# Reading the interface of a minibinder for CwlK

The starting design is a 66-residue minibinder that lays two helices against its target, the peptidoglycan L-alanyl-D-glutamate endopeptidase CwlK from Gemmataceae. Every structure and outcome here is a computed prediction, untested by experiment.

Target sequence: MNDRDINHLHPDLQPLCRKWLAQCHEQVIDSFVIYTWRSPAEQDALYAQGRTAPGKIITNAKGGQSKHNFTLPDGTPASKAFDFAIRRKDGTLNWSVGSSEWKAAVAIGKALGLIWGGDFRSIIDSDHFELP

Starting binder sequence: QKLSESEKAKVEEQLEIVEQILTELFKEMMELEDQGEDKSPKFQEVFARFGAYLKILVALRNQLEQ

The two are predicted to dock like this:
């Protein structure tokens, strides 16, 4: 099941995510969390794209290998990553990675110690932040 | 794989379409959340479609950044 609940982030990530949202909003950047936890089965389906299923390769992580799949020892969802979106004033989503709003949102996340998926060396995931 | 200029233009056209679809799905998700329907089967359906199109967006972006 798709999940955007901040409470399903790792306890170390939850406060950073909330602070990132607050700091974006203080700068009038309308940021949203759009994904937190993803099950290993959902991750396997993503891995299959461009391999055994149609589409392009979008991840090299199998189920259980993504930071989105992390769980606490008791099985509680505790994603070490979240994906985000930015909304423009006209209600459309801003997907322009080079825009000033996007650059500022990324800078805020990096200043909080998050790893940005736009800096990945293989498959770039510009909507993604994760714990080190 | 480098794309030709014609292939880049097609990818950019597909990006515009996917971006519009994502905007429409996101608006529907927010409306359902505002109505308290964020655990409903309808919300899960819309959210799954949003996720699928987001993956298409990521793939298209990666094609252009090569």
């Amino acid at each position: 099941m798709n999940d955007r609940d901040i409470n399903h982030l790792h306890p170390d990530l939850q406060p950073l995510c909330r602070k990132w949202l607050a700091q974006c909003h203080e700068q009038v950047i309308d940021s949203f969390v759009i994904y937190t936890w993803r099950s290993p089965a959902e991750q396997d389906a993503l891995y299959a794209q461009g391999r055994t299923a149609p589409g392009k390769i979008i991840t090299n992580a199998k189920g259980g290998q993504s930071k989105h799949n992390f769980t606490l020892p008791d099985g509680t969802p505790a994603s070490k990553a979240f994906d985000f979106a930015i909304r423009r004033k006209d209600g459309t989503l801003n997907w322009s990675v080079g825009s000033s709003e996007w650059k500022a949102a990324v800078a805020i996340g990096k200043a909080l110690g998050l790893i940005w998926g736009g800096d990945f060396r293989s498959i770039i995931d510009s909507d993604h932040f994760e714990l080190p | 794989q480098k794309l030709s200029e014609s292939e880049k233009a097609k990818v950019e056209e597909q990006l515009e379409i996917v971006e519009q679809i994502l905007t429409e799905l996101f608006k529907e998700m927010m409306e359902l959340e505002d109505q308290g329907e964020d655990k409903s089967p309808k919300f899960q359906e819309v959210f799954a479609r949003f996720g699928a199109y987001l993956k298409i967006l990521v793939a298209l972006r990666n094609q252009l950044e090569q």

On binder helix 1, E19 and L22 rest against target W95, F26 meets target F32 and L93, and E33 forms a salt bridge with target R4. Helix 2 runs from the target's N-terminal loop, past its strand residues I34 and Y35, to the loops bearing K56 and I124. Each mutant is compared with its parent, the best design so far.

## The center and ends of the interface

Is the binder worse than its parent after M30W, L54K and N62M?

Yes, it is predicted to bind far worse. In the parent, L54 lies against target Y35 and W95, N62 hydrogen-bonds to the target's I124 backbone, and M30 grazes target R4, F32 and R87. The mutant cannot be placed reliably. Burying a charged lysine among aromatic rings is a plausible cause, but the three effects cannot be separated.

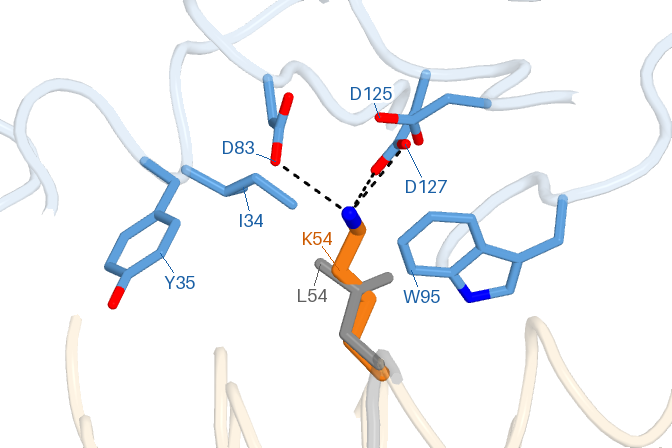
L54K, with the old side chain gray, the new one orange, and target residues including Y35, W95 and D127 blue. In every panel, a dashed line is a polar contact in that particular model; the text goes by what most predictions agree on, which may be fewer bonds.

Is the N62Q mutant expected to keep, gain or lose binding?

It is likely to lose binding. The longer amide hydrogen-bonds to the backbone of target S122 instead of I124, and binder Q63 leaves target K56. Asparagine's shorter reach seems to suit this loop better.

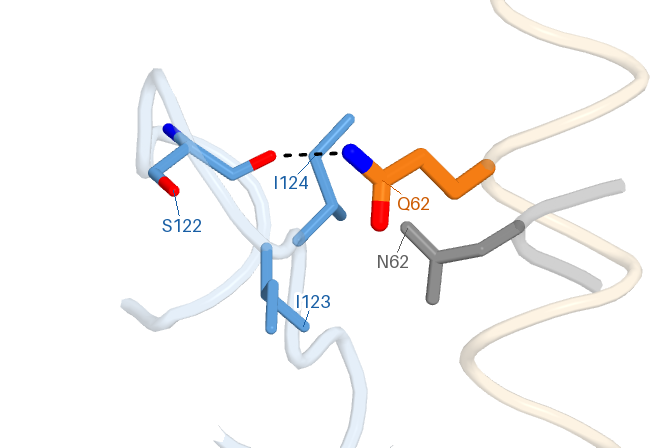
N62Q beside target S122, I123 and I124.

Are F26L, E33D and E65R together likely to strengthen binding?

No, they probably weaken it. L26 keeps target F32 and L93 and adds R87, while R65 still meets target I124. The shorter D33 loses the salt bridge to target R4, and binder Q63 leaves target K56. No single mutation can be blamed.

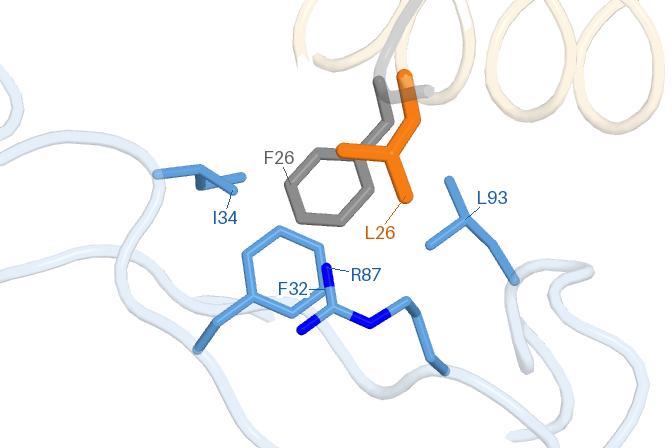
F26L among target F32, I34, R87 and L93.

## Around target R4

Would passing over the E33D, F47L and V58T mutant mean missing a better binder?

No, its predicted binding is about the same, so the parent stays. D33 makes no lasting contact. L47 gives up target N2 and D3 but keeps R4 and Y35, adding a hydrogen bond from its backbone to Y35. T58, like valine, only skims target I124, D125 and D127.

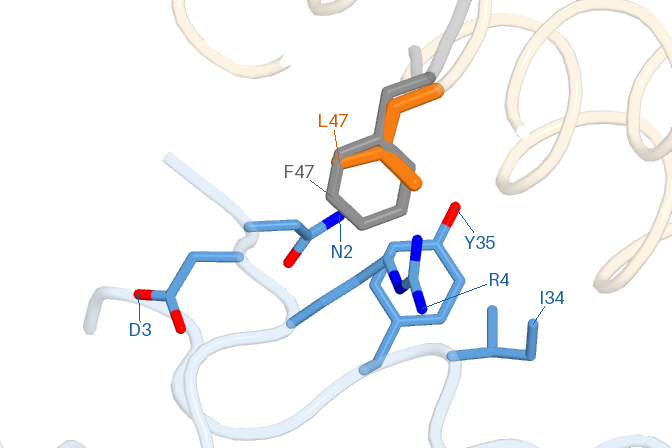
F47L with target N2, D3, R4 and Y35.

How does E33Q rate as a change to binding?

Harmful, most likely. The salt bridge to target R4 becomes a hydrogen bond from a neutral amide. Since the previous mutant tolerates aspartate without a bridge, negative charge near R4 may matter more than the exact pairing, though its other mutations cloud the comparison.

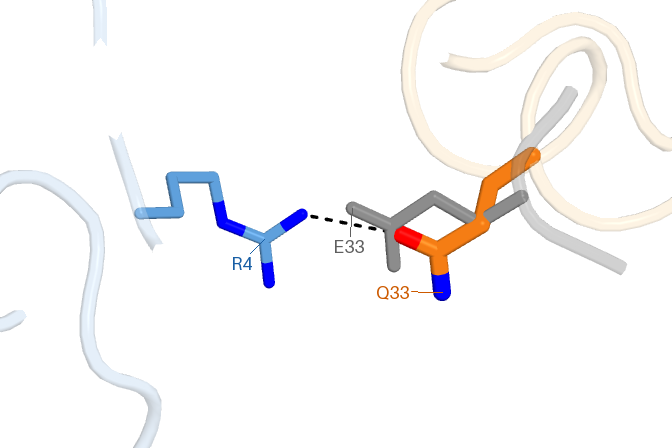
E33Q opposite target R4.

## The flanks of helix 2

Would you expect K55F to help the binder engage the target?

Yes, it should help, and this mutant becomes the parent. Both side chains lie against target L46 and I58. Those partners are hydrophobic, so a phenyl ring probably covers them better than a flexible chain with a charged tip.

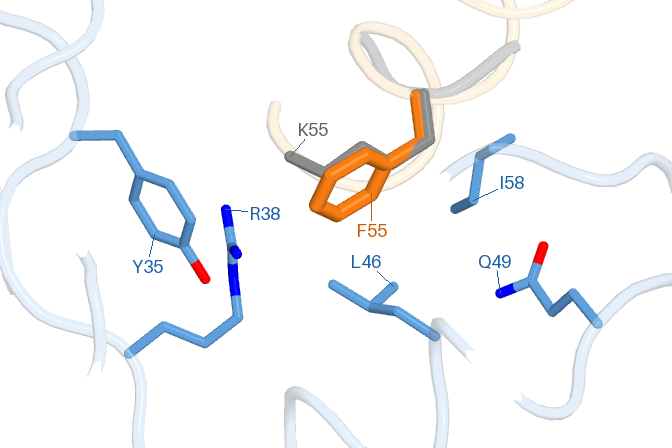
K55F near target R38, L46, Q49 and I58.

Does Q44K leave the binder worse than its parent?

No, modelled binding is about the same, and the mutation is not kept. Q44 only brushes target M1, and lysine finds no regular partner, so little seems to be at stake here.

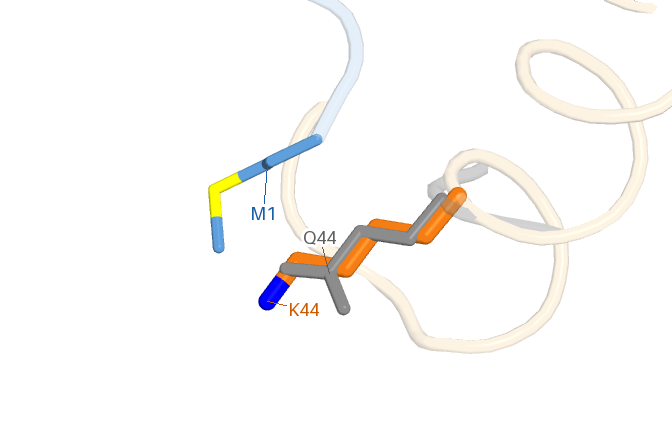
Q44K near target M1.

Should the A59I mutant keep, gain or lose binding?

It is likely to lose a great deal. Alanine sits against target K56. Isoleucine reaches target I58 as well, but on the other helix binder K27 parts from target G91. The branched side chain may be too bulky for this spot and shift the binder.

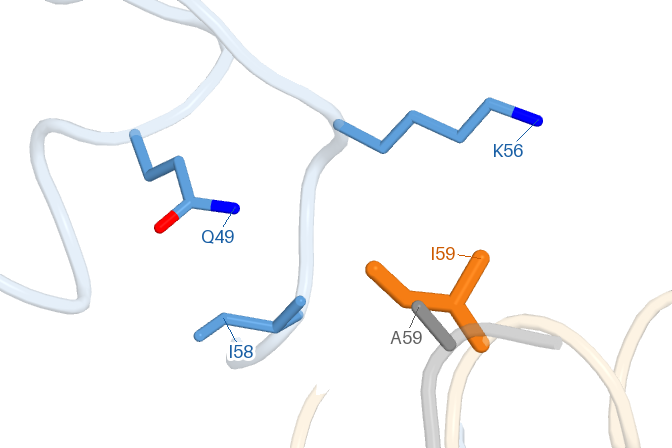
A59I with target Q49, K56 and I58.

Is A59V likely to strengthen binding?

No, it probably weakens it. Valine trades target K56 for I58, while binder K27 and F50 lose target G91 and L93, respectively. The penalty is milder than with isoleucine, consistent with a site that has little room beyond alanine.

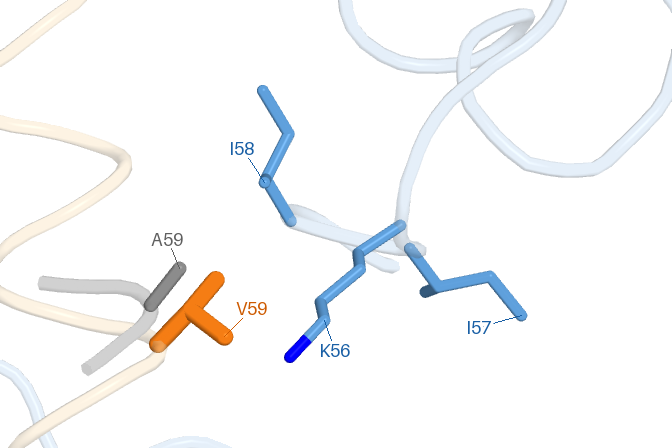
A59V beside target K56, I57 and I58.

## The surface around target Y35, L93 and W95

Would leaving out the T23Q, F50L and R61Y mutant mean missing a better binder?

No, predicted binding declines sharply. Q23 keeps threonine's contacts and adds a hydrogen bond to the target's G91 backbone. However, L50 no longer reaches target I34 and L93, and Y61 loses both the salt bridge to target D127 and the hydrogen bond to the W95 backbone. These losses may outweigh new contacts elsewhere, such as binder F55 with target R38.

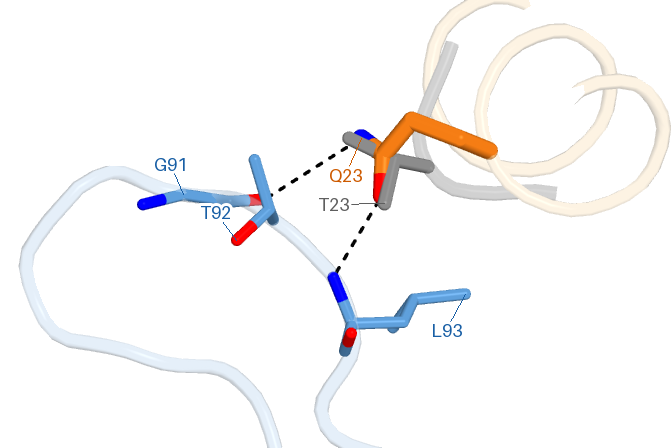
T23Q along target G91, T92 and L93.

How does the combination of F47I, F55L and L57I rate?

Very harmful, most likely. I47 keeps target N2, D3 and R4 but loses Y35. L55 still meets target L46 and I58, and I57 still meets target W95. Removing two aromatic rings may loosen the fit, although the largely unchanged partners do not explain so large a drop.

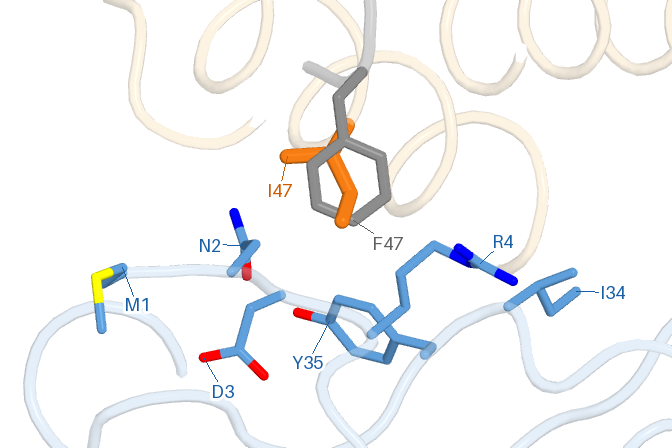
F47I with target N2, D3, R4 and Y35.

Would you expect F26L, L54Y and E65R to help engagement?

No, together they should hinder it. L26 retains target F32 and L93, and R65 adds a hydrogen bond to the target's S122 backbone. Where this parent's L54 meets target I34 and W95, tyrosine adds Y35, D127 and a hydrogen bond to D125. Binder K27 and F50 lose target G91 and L93. Extra contacts need not make a better design.

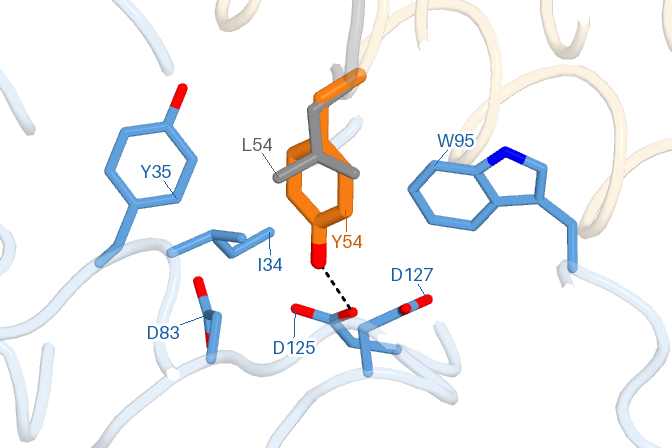
L54Y among target I34, Y35, W95, D125 and D127.

Is the binder worse than its parent after L54F alone?

No, it is predicted to bind better, and L54F is carried forward with K55F. The ring keeps target I34 and W95 and extends to Y35 and D127, probably filling the space more fully. That appears to outweigh binder K27 leaving target G91 and binder R61 losing its hydrogen bond to target W95. The tyrosine mutant may have suffered from its hydroxyl or from its accompanying mutations.

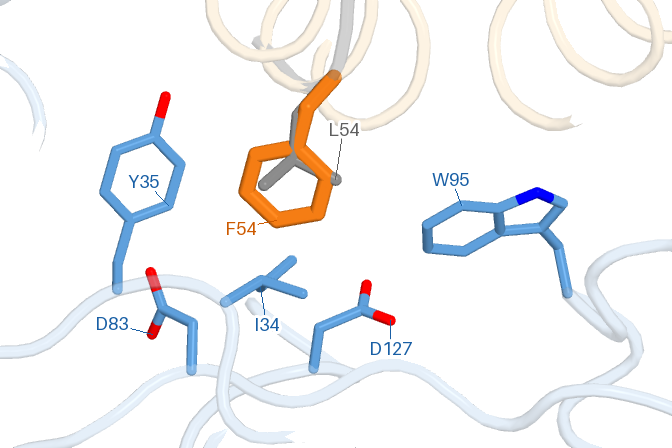
L54F among target I34, Y35, W95 and D127.

Is F47R expected to keep, gain or lose binding?

It is likely to lose binding. Arginine forms a salt bridge with target D3, hydrogen-bonds to the I34 backbone and stays against Y35, but gives up phenylalanine's contacts with N2 and R4. The new polar bonds may not repay the cost of drawing a charge out of water near target R4.

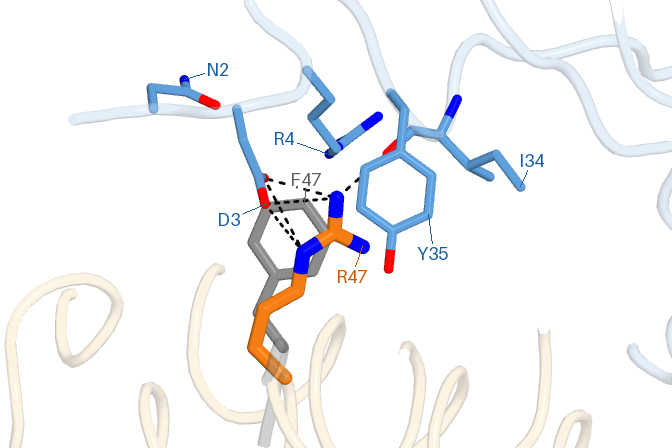
F47R with target D3, R4, I34 and Y35.

Are F43Y, G51T and R61Q together likely to strengthen binding?

Yes, that is the prediction, and all three join the parent. Glycine hardly meets target N2 and Y35, whereas T51 hydrogen-bonds to both and rests against Y35. Q61 exchanges the salt bridge to target D127 for a hydrogen bond to the W95 backbone. Y43 just reaches target R4. Binder F50 also gains target Y35, while F47 loses target D3 and its hydrogen bond to N2. Threonine offers an appealing explanation, but no mutant isolates it.

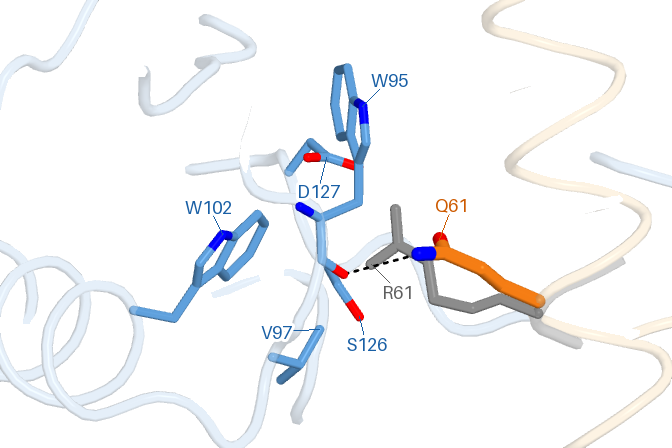
R61Q near target W95, V97, W102 and D127.

## The rim and helix 1

Would skipping E12R, Q44K and Q63E mean missing a better binder?

No, computed binding is about the same, and the parent stays. Position 12 remains clear of the target, while 44 and 63 only graze target N2 and K56, before and after. Binder F50 loses target Y35 without evident cost. These charge changes are probably too peripheral to matter.

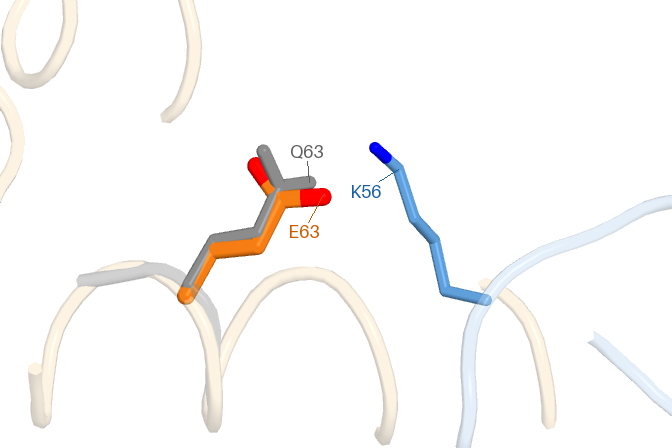
Q63E beside target K56.

How do T23F, F26W and F47L rate together?

Most likely very harmful. F23 lacks threonine's hydroxyl and loses the hydrogen bond to the target's L93 backbone. W26 adds target R4 and I34, but L47 loses target R4 and Y35, and binder M30 leaves target F32. Because an earlier combination tolerates F47L, the added bulk on helix 1 is a reasonable suspect.

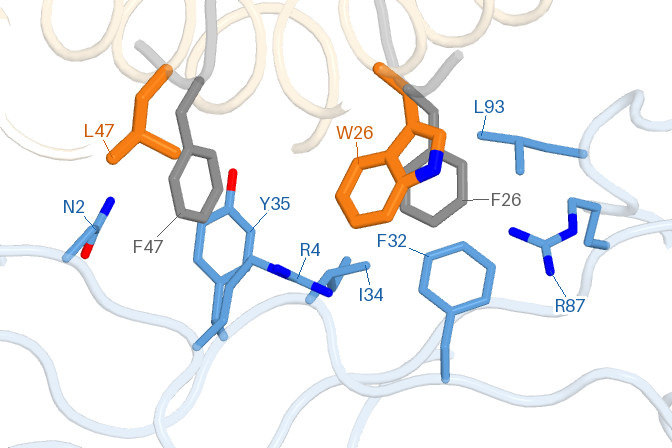
F26W and F47L with target N2, R4, F32, Y35 and L93.

Would you expect E65V to help the binder engage the target?

No, predicted engagement seems unaffected, and E65 stays. Glutamate leans on target I124 whereas valine scarcely reaches it, suggesting that this contact contributes little.

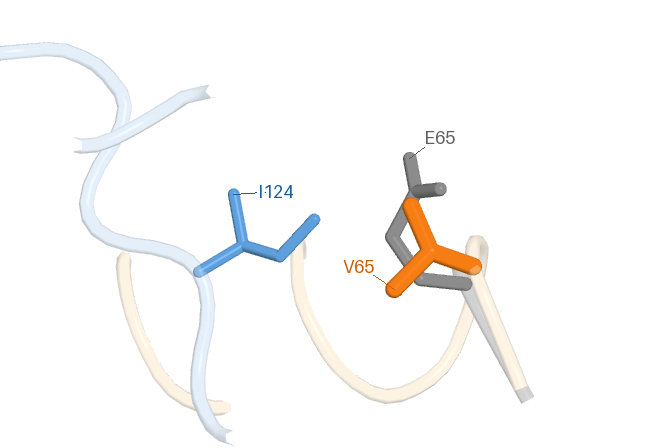
E65V next to target I124.

## The whole interface

The best design carries F43Y, G51T, L54F, K55F and R61Q. It is predicted to bind far better than the starting design, with a confidently modelled interface.

Final binder sequence: QKLSESEKAKVEEQLEIVEQILTELFKEMMELEDQGEDKSPKYQEVFARFTAYFFILVALQNQLEQ

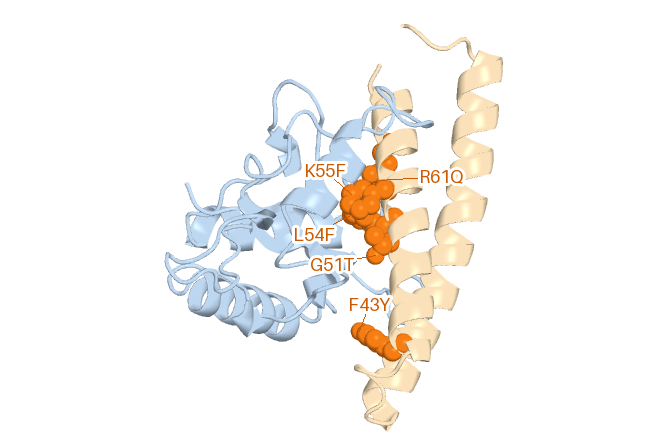
The final complex, with the target pale blue, the binder pale orange, and side chains that differ from the start as orange spheres.

The predictions favor an aromatic face on helix 2. The clearest evidence is for phenylalanine at 54, against target I34, Y35 and W95, and at 55, against target L46 and I58. Binder F26, F47 and F50 extend the hydrophobic surface, and no mutant replacing them improves on its parent, though most carry other mutations too.

Around that core, the predictions favor polar side chains of suitable reach: an acid at 33 near target R4, and asparagine at 62 for the target's I124 backbone. T23 supplies another hydrogen bond, to the target's L93 backbone. Y43, T51 and Q61 are supported as a set, while positions 12, 44, 63 and 65 appear more forgiving.

The predictions argue against branched bulk in place of A59, arginine at 47, and glutamine at 33 or 62. Less certainly, they also disfavor lysine at 54 and larger aromatic side chains at 23 and 26.